Biochemist: The target is the transcription antitermination protein NusB from unclassified Candidatus Dependentiae.

Target sequence: MSEQTPEKQYPMPVSCNDLTLRDQRALIFHLLYSADSFDYEVSLEAIAENISREYGYIILPQDFVFTAASAVVSNRTELDQAILPFLANWRFERLGVITKLILRYAFWEFLHTETPPFVIINEAVELTKCFAEINAFRFVNGVLDEWVTKNRPEARRPDVMEATDAPEAPESDDTSK

Starting minibinder: MKTLEELLDELRAFARAHDIDGYERTAEEIEELYKRNPTPEVRAANEEAVRIMLRMFREYERRYRREGR

Predicted starting complex, target first:
Amino acid sequence: MSEQTPEKQYPMPVSCNDLTLRDQRALIFHLLYSADSFDYEVSLEAIAENISREYGYIILPQDFVFTAASAVVSNRTELDQAILPFLANWRFERLGVITKLILRYAFWEFLHTETPPFVIINEAVELTKCFAEINAFRFVNGVLDEWVTKNRPEARRPDVMEATDAPEAPESDDTSK
Amino acid sequence: MKTLEELLDELRAFARAHDIDGYERTAEEIEELYKRNPTPEVRAANEEAVRIMLRMFREYERRYRREGR
């Protein structure tokens, strides 16, 4: 029954490592949402097993999708403290769960990966547009941009925001690899 | 007082409408029941709620990417 999804052009289970980085981020978000829904009382391994079965993926404990989600869960208190100064006049408890989780993951990437900050911002904004209420993406963009301005000013300015109105212009041409 | 099945039906309706605010409020009701008294019935309802939301996420993600939005 778990193989009855409409996107099943690949009837065999697919390693999460074969997903695009964008799809890996979405899968990480799905793991984070599930963990939060059970108030962190259900193990991430059990959650990953359920999602793997439901979506037709293979998520192993050593895979980045799992290790990243695990790190965000384990460090969520510290991540929330890191986010707080950048909320300006917005109180943390007013954030929807989805927005909060997207910010946690983006901050984790800022602090613990070598991903260029503008990529992190762009991908967080895209997740927000997909999953959160209308207009939340402007808030997410502002928070993340403020962090980069204060902590990585040398990483600002490729003129992605000015050069194009689209977050990622040639997305539709990703059939080659 | 709403039954678990009524709450799940509301989640399904909110997910179909992409009404994130409505979904989060209703999901929170089920989560609070789970925290207070996680009977097998309430736990199963919370599991179904998570499945409904994850399915919505996957469906809208695919549509959003295809449409360039």
């Amino acid at each position: 029954m778990s193989e009855q999804t409409p996107e099943k052009q690949y009837p065999m289970p697919v390693s999460c490592n074969d997903l695009t980085l964008r799809d890996q981020r979405a899968l990480i978000f799905h793991l984070l949402y599930s963990a939060d829904s059970f108030d962190y009382e259900v193990s991430l391994e059990a959650i990953a097993e359920n999602i793997s079965r439901e979506y037709g993926y293979i998520i192993l404990p050593q895979d980045f999708v799992f290790t990243a989600a695990s790190a965000v869960v384990s460090n969520r208190t510290e991540l929330d403290q890191a986010i707080l100064p950048f909320l300006a006049n917005w109180r943390f408890e007013r954030l929807g769960v989805i927005t909060k989780l997207i910010l946690r993951y983006a901050f984790w990437e800022f602090l613990h990966t070598e991903t260029p900050p503008f990529v992190i911002i762009n991908e967080a904004v895209e997740l927000t547009k997909c999953f959160a209420e209308i207009n939340a993406f402007r808030f997410v963009n502002g928070v993340l941009d403020e962090w980069v301005t204060k902590n990585r000013p040398e990483a600002r300015r490729p003129d992605v925001m000015e050069a194009t109105d689209a977050p990622e212009a040639p997305e539709s041409d990703d059939t080659s690899k | 007082m709403k039954t678990l099945e009524e709450l799940l039906d509301e989640l399904r309706a909110f997910a179909r409408a992409h009404d994130i605010d409505g979904y989060e409020r209703t999901a929170e009701e089920i989560e609070e029941l789970y925290k207070r008294n996680p009977t097998p019935e309430v736990r199963a309802a919370n599991e179904e709620a998570v499945r409904i939301m994850l399915r919505m996420f996957r469906e809208y993600e695919r549509r959003y990417r295809r449409e360039g939005r």

All structures and effects on binding discussed here are computed predictions, not measurements.

How does the binder mutation I20L, in helix 2, fare?

Structural biologist: It is disfavored by the calculation relative to the starting design. Leucine rests against target F131 and A132 just as isoleucine does, but binder E24 loses a hydrogen bond to the target's I98 backbone, and binder Y64 stops packing against target E126. The altered branching may disturb the fit elsewhere.

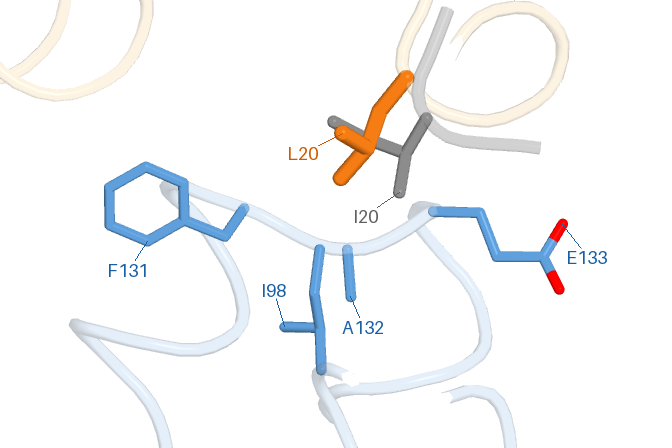
I20L is shown with the old side chain in gray, the new one in orange, and target I98, F131, A132 and E133 in blue. The close-ups each come from a single predicted structure, whose polar contacts are dashed; only those that persist from model to model count as bonds in the text.

Biochemist: What about R58M, in helix 3?

Structural biologist: The calculation disfavors it. Arginine lies against target Y55, whereas methionine meets target Y57 instead, and binder R51 no longer packs against target E54. A positive side chain may suit this patch, where an acidic residue adjoins an aromatic one.

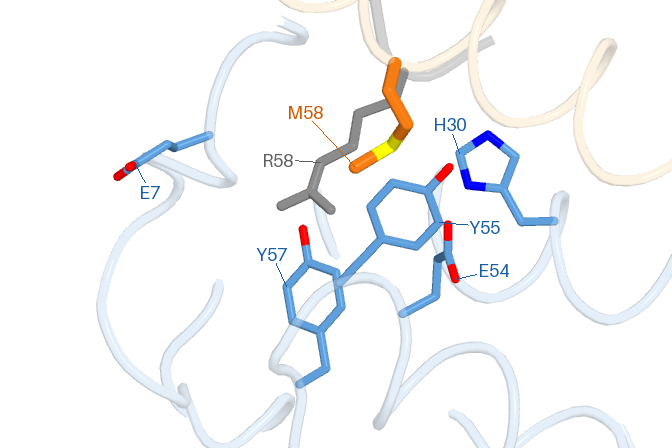
R58M is shown with target H30, E54, Y55 and Y57.

Biochemist: And N46W, in the same helix?

Structural biologist: That mutant is strongly disfavored. Asparagine hydrogen-bonds to the backbone of target S37 and touches target F38. With tryptophan, the binder cannot be placed reliably. The large ring probably doesn't fit where a small amide approaches the target's main chain.

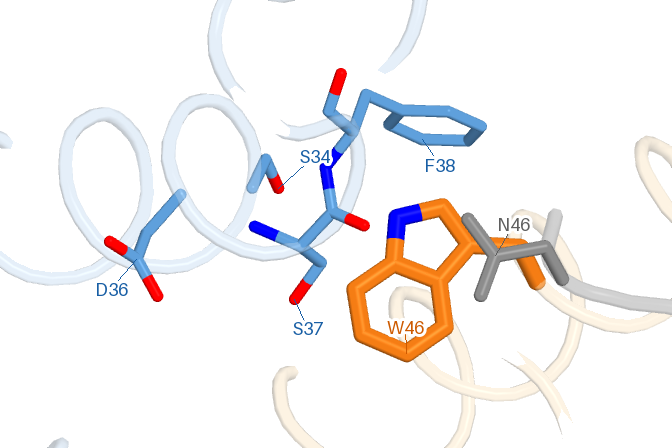
N46W is overlaid on the starting pose, beside target S34, D36, S37 and F38.

Biochemist: What does the charge reversal R65E do?

Structural biologist: It comes out disfavored. Near the end of helix 3, arginine forms a salt bridge with target D23, although it also lies against the like-charged target R22. Glutamate makes no stable contact with either, which suggests that pairing with D23 is worth the proximity to R22.

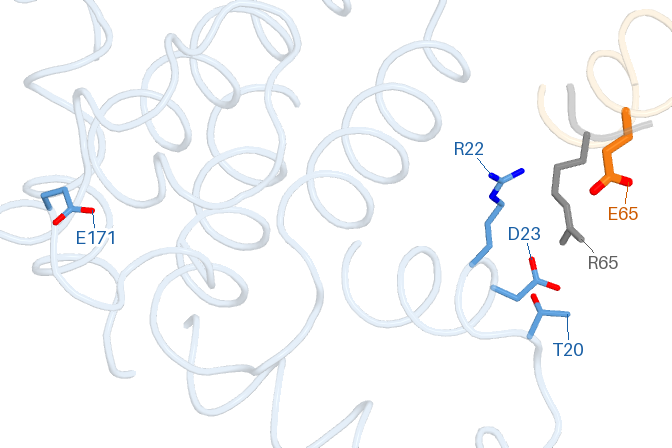
R65E appears with target T20, R22 and D23.

Biochemist: Back in helix 2, how about K35T?

Structural biologist: The calculation disfavors this too, so the starting design remains the current lead. Lysine reaches the acidic target loop residue D39, while the threonine mutant has no dependable modelled pose. Losing both length and positive charge is a plausible cause.

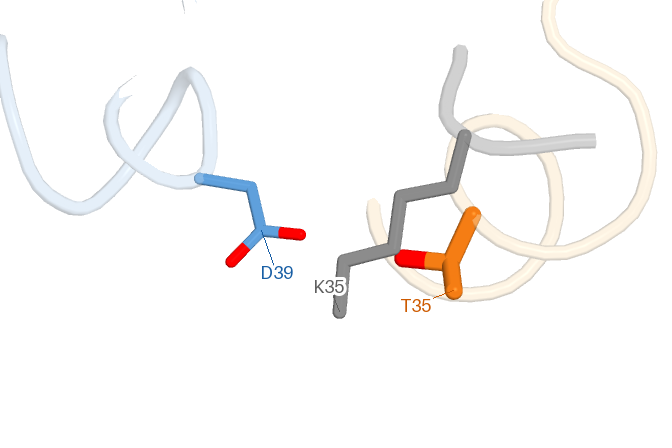
K35T is drawn next to target D39.

Biochemist: What happens with Y60E, in helix 3?

Structural biologist: It is favored and becomes the current lead. Both tyrosine and glutamate only graze target C130, so the effect looks indirect. The neighboring binder residue E61 gains a hydrogen bond to target H30 and no longer sits close to the like charge of target D23.

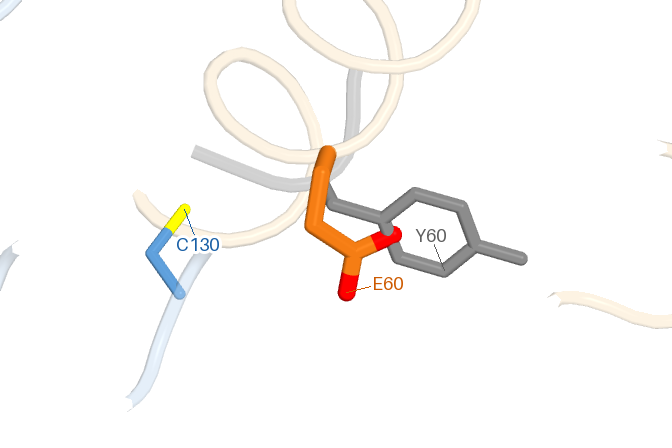
Y60E is shown beside target C130.

Biochemist: With Y60E in place, what does V50K do?

Structural biologist: The calculation strongly disfavors it. This helix 3 valine nestles against target S34 and F38, and lysine leaves the binder without a trustworthy pose. A long, charged side chain is probably hard to accommodate where a compact, nonpolar one meets the aromatic ring.

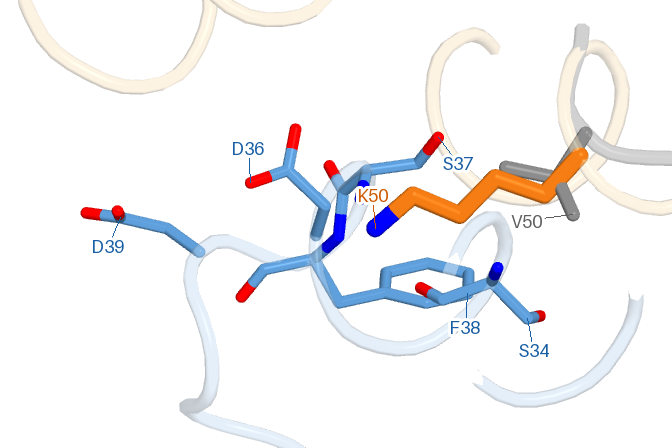
V50K is overlaid on the current lead's pose, near target S34, S37 and F38.

Biochemist: And E24M, in helix 2?

Structural biologist: Methionine is disfavored there. Glutamate hydrogen-bonds to the backbone of target V97 and I98 and also leans on I98. Methionine keeps only the packing, and binder I20 loses contact with target F131. It seems to give up polar bonds without adding anything in return.

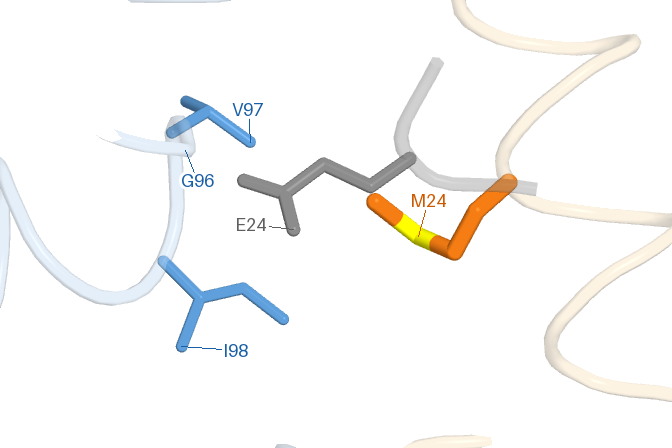
E24M is drawn with target G96, V97 and I98.

Biochemist: How does R58H compare with the current lead?

Structural biologist: It is disfavored. In this lead, arginine hydrogen-bonds to the target's E54 backbone and rests on target Y55. Histidine keeps the Y55 contact but not the bond, although binder R55 gains a backbone hydrogen bond to target Y55. Taken with methionine, this suggests that arginine's reach and charged tip both matter.

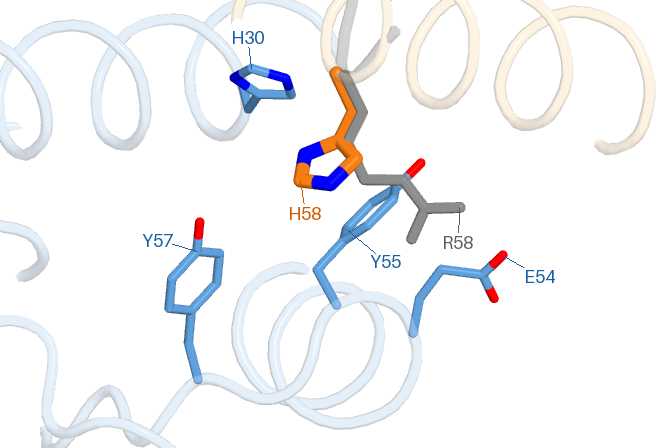
R58H appears with target H30, E54, Y55 and Y57.

Biochemist: What about I20K?

Structural biologist: This one is strongly favored by the calculation, and the current lead becomes I20K+Y60E. Lysine preserves isoleucine's contacts with target F131 and A132 and adds hydrogen bonds to the backbone of target K129 and C130. Binder E61 also picks up contact with C130. Lysine's hydrocarbon stem can pack while its amine reaches carbonyls at the end of a target helix, a likely reason for the gain.

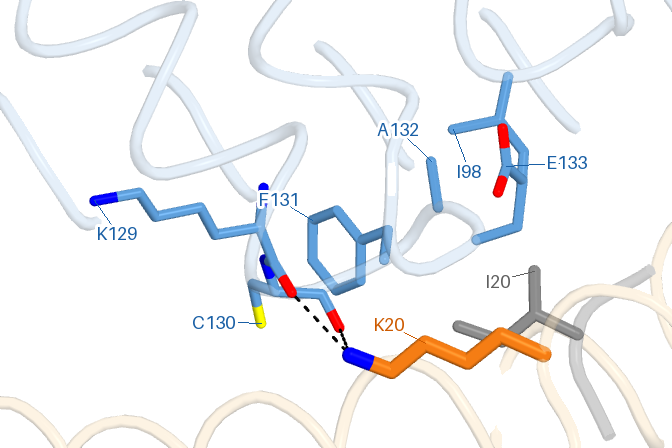
I20K is shown with target K129, C130, F131 and A132.

Biochemist: What does Y23W, in helix 2, give?

Structural biologist: The calculation is essentially indifferent, so tyrosine stays. Tyrosine only brushes target F131, and tryptophan makes similarly marginal contact with target I98 and F131. Binder E61 loses its contact with target C130, at no evident cost.

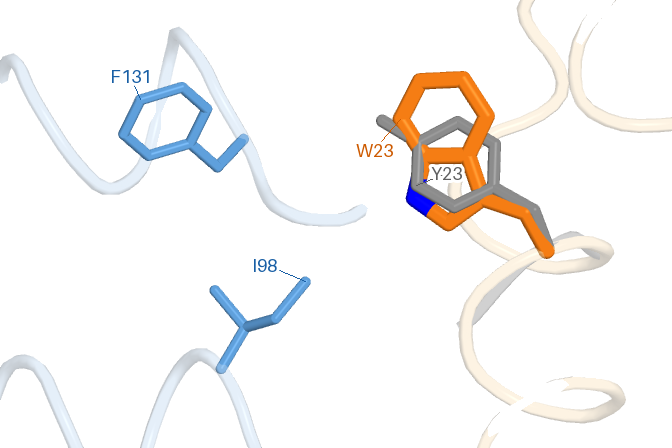
Y23W is drawn beside target I98 and F131.

Biochemist: And E61F, in helix 3?

Structural biologist: It is heavily disfavored. Glutamate hydrogen-bonds to target H30 and lies against target C130 and F131. Phenylalanine keeps that packing and extends it to target R22, D23 and A26, but loses the bond. Broader contact apparently doesn't compensate, perhaps because the nonpolar ring crowds charged residues.

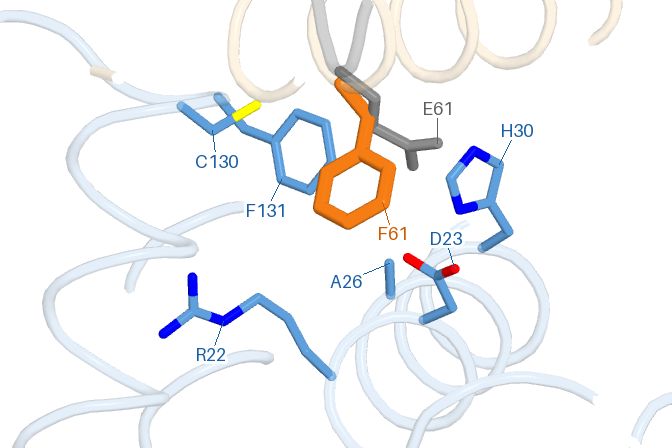
E61F appears among target R22, D23, A26, H30, C130 and F131.

Biochemist: How does E47A, earlier in that helix, turn out?

Structural biologist: The calculation disfavors it by a wide margin. Glutamate lies against target F38, which alanine hardly reaches. The binder shifts its pose, and its K20 loses the hydrogen bond to the target's K129 backbone. Glutamate's methylene groups may brace the binder against F38, helping to align distant contacts.

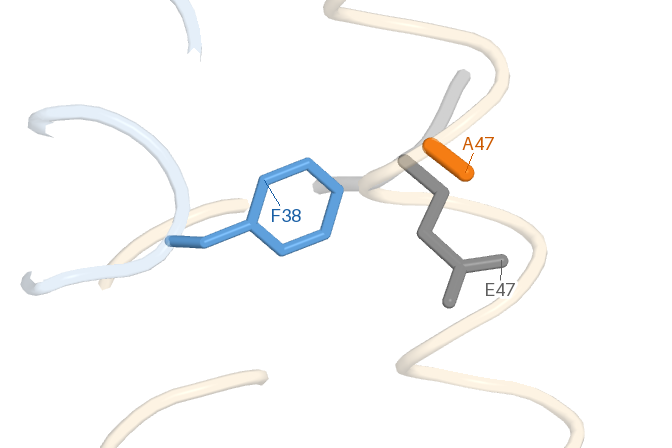
E47A is shown next to target F38.

Biochemist: What about E28H, in helix 2?

Structural biologist: It is about neutral and isn't carried forward. Glutamate touches target V97 and hydrogen-bonds to its backbone, while histidine only skims that residue. The contacts don't explain why this loss is tolerated.

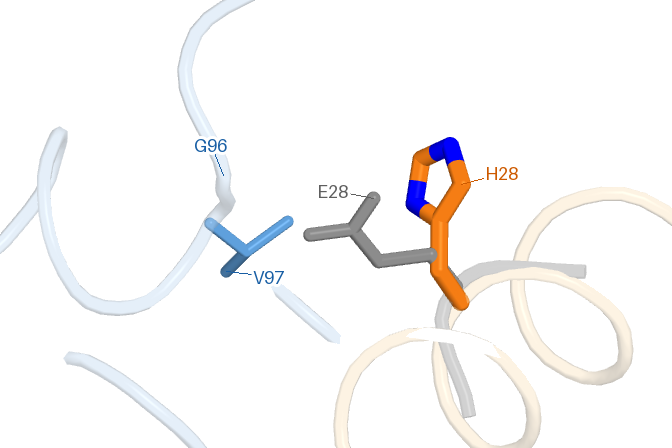
E28H is drawn with target G96 and V97.

Biochemist: And L54F, in the middle of helix 3?

Structural biologist: Phenylalanine is disfavored. It retains leucine's contacts with target H30 and I51 and adds target Y55. Elsewhere, binder N46 gains contact with target F38, but binder V50 loses target S34. The bulkier ring may change how the helix sits.

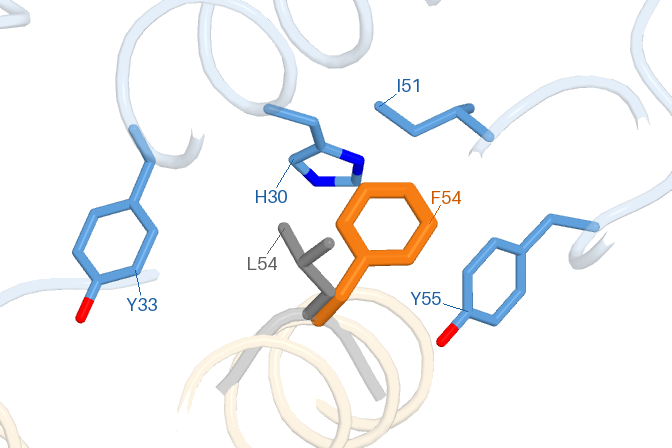
L54F appears with target H30, Y33, I51 and Y55.

Biochemist: What does E24I do?

Structural biologist: The calculation favors it, so it joins I20K+Y60E in the current lead. Isoleucine gives up the hydrogen bonds to the target's V97 and I98 backbone and the G96 contact, but packs against target I98, A132 and E133. Binder K20 trades packing against A132 for a hydrogen bond to its backbone. Binder K35 gains a salt bridge and a backbone hydrogen bond with target D36, while binder E61 loses contact with target C130. Since methionine was disfavored, shape may matter more than hydrophobicity alone, although that mutant also lacked K20.

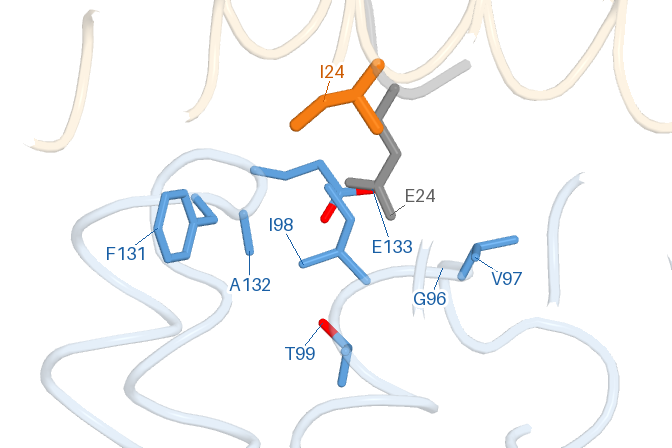
E24I is shown with target G96, V97, I98, A132 and E133.

Biochemist: How about E61A?

Structural biologist: That mutation is disfavored. Alanine still touches target F131 but cannot hydrogen-bond to target H30, and binder R58 loses its H30 contact too. Both a small and a large nonpolar replacement lose ground here, which points to the value of glutamate's hydrogen bond.

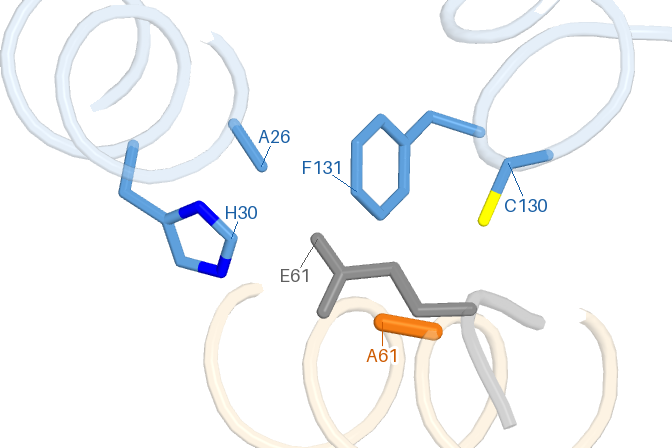
E61A is drawn with target A26, H30, C130 and F131.

Biochemist: And K20E?

Structural biologist: It is strongly disfavored by the calculation. Lysine donates hydrogen bonds to the backbone of target K129, C130 and A132, and with glutamate no convincing pose emerges. A carboxylate would be expected to repel those carbonyl oxygens, while the earlier isoleucine and leucine could pack nearby without bonding to them.

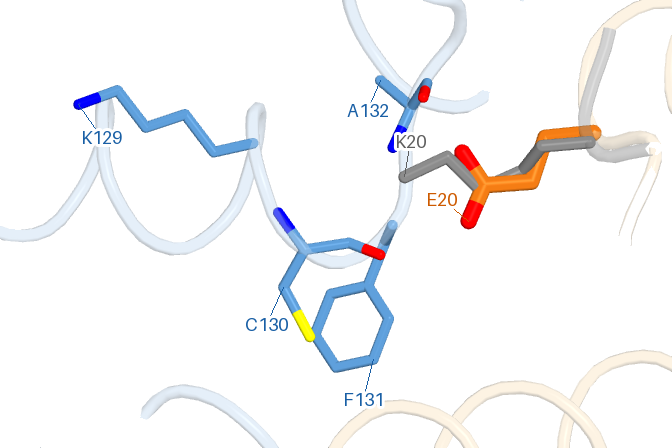
K20E is overlaid on the current lead's pose, beside target K129, C130, F131 and A132.

Biochemist: Which design comes out best overall?

Structural biologist: I20K+E24I+Y60E, which is strongly favored over the starting design and has a confidently predicted interface.

Its sequence is: MKTLEELLDELRAFARAHDKDGYIRTAEEIEELYKRNPTPEVRAANEEAVRIMLRMFREEERRYRREGR

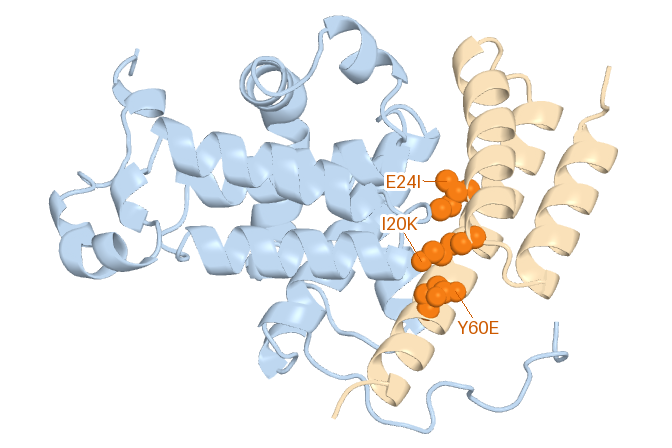
The whole final complex shows the target in pale blue and the binder in pale orange, with binder K20, I24 and E60 as orange spheres.

Biochemist: So what does this target want from a binder?

Structural biologist: On binder helix 2, the predictions favor lysine at 20 to reach the target backbone around K129 to A132, isoleucine at 24 against target I98 and A132, and lysine at 35 near target D36 and D39.

On helix 3, they favor a small amide at 46, compact valine at 50 and glutamate's reach at 47, all around target S37 and F38. Further along, they prefer leucine at 54, arginine at 58 against target Y55, glutamate at 61 bonded to target H30, and arginine at 65 paired with target D23. Glutamate at 60 seems to help indirectly. Binder M53 and F57 lie against target Y33, and binder Y64 bonds to target E126, but no mutant tests them.

The predictions argue against aromatic bulk at binder positions 46, 54 and 61, lysine at 50, negative charge at 20 or 65, and shorter side chains at 35, 47, 58 and 61.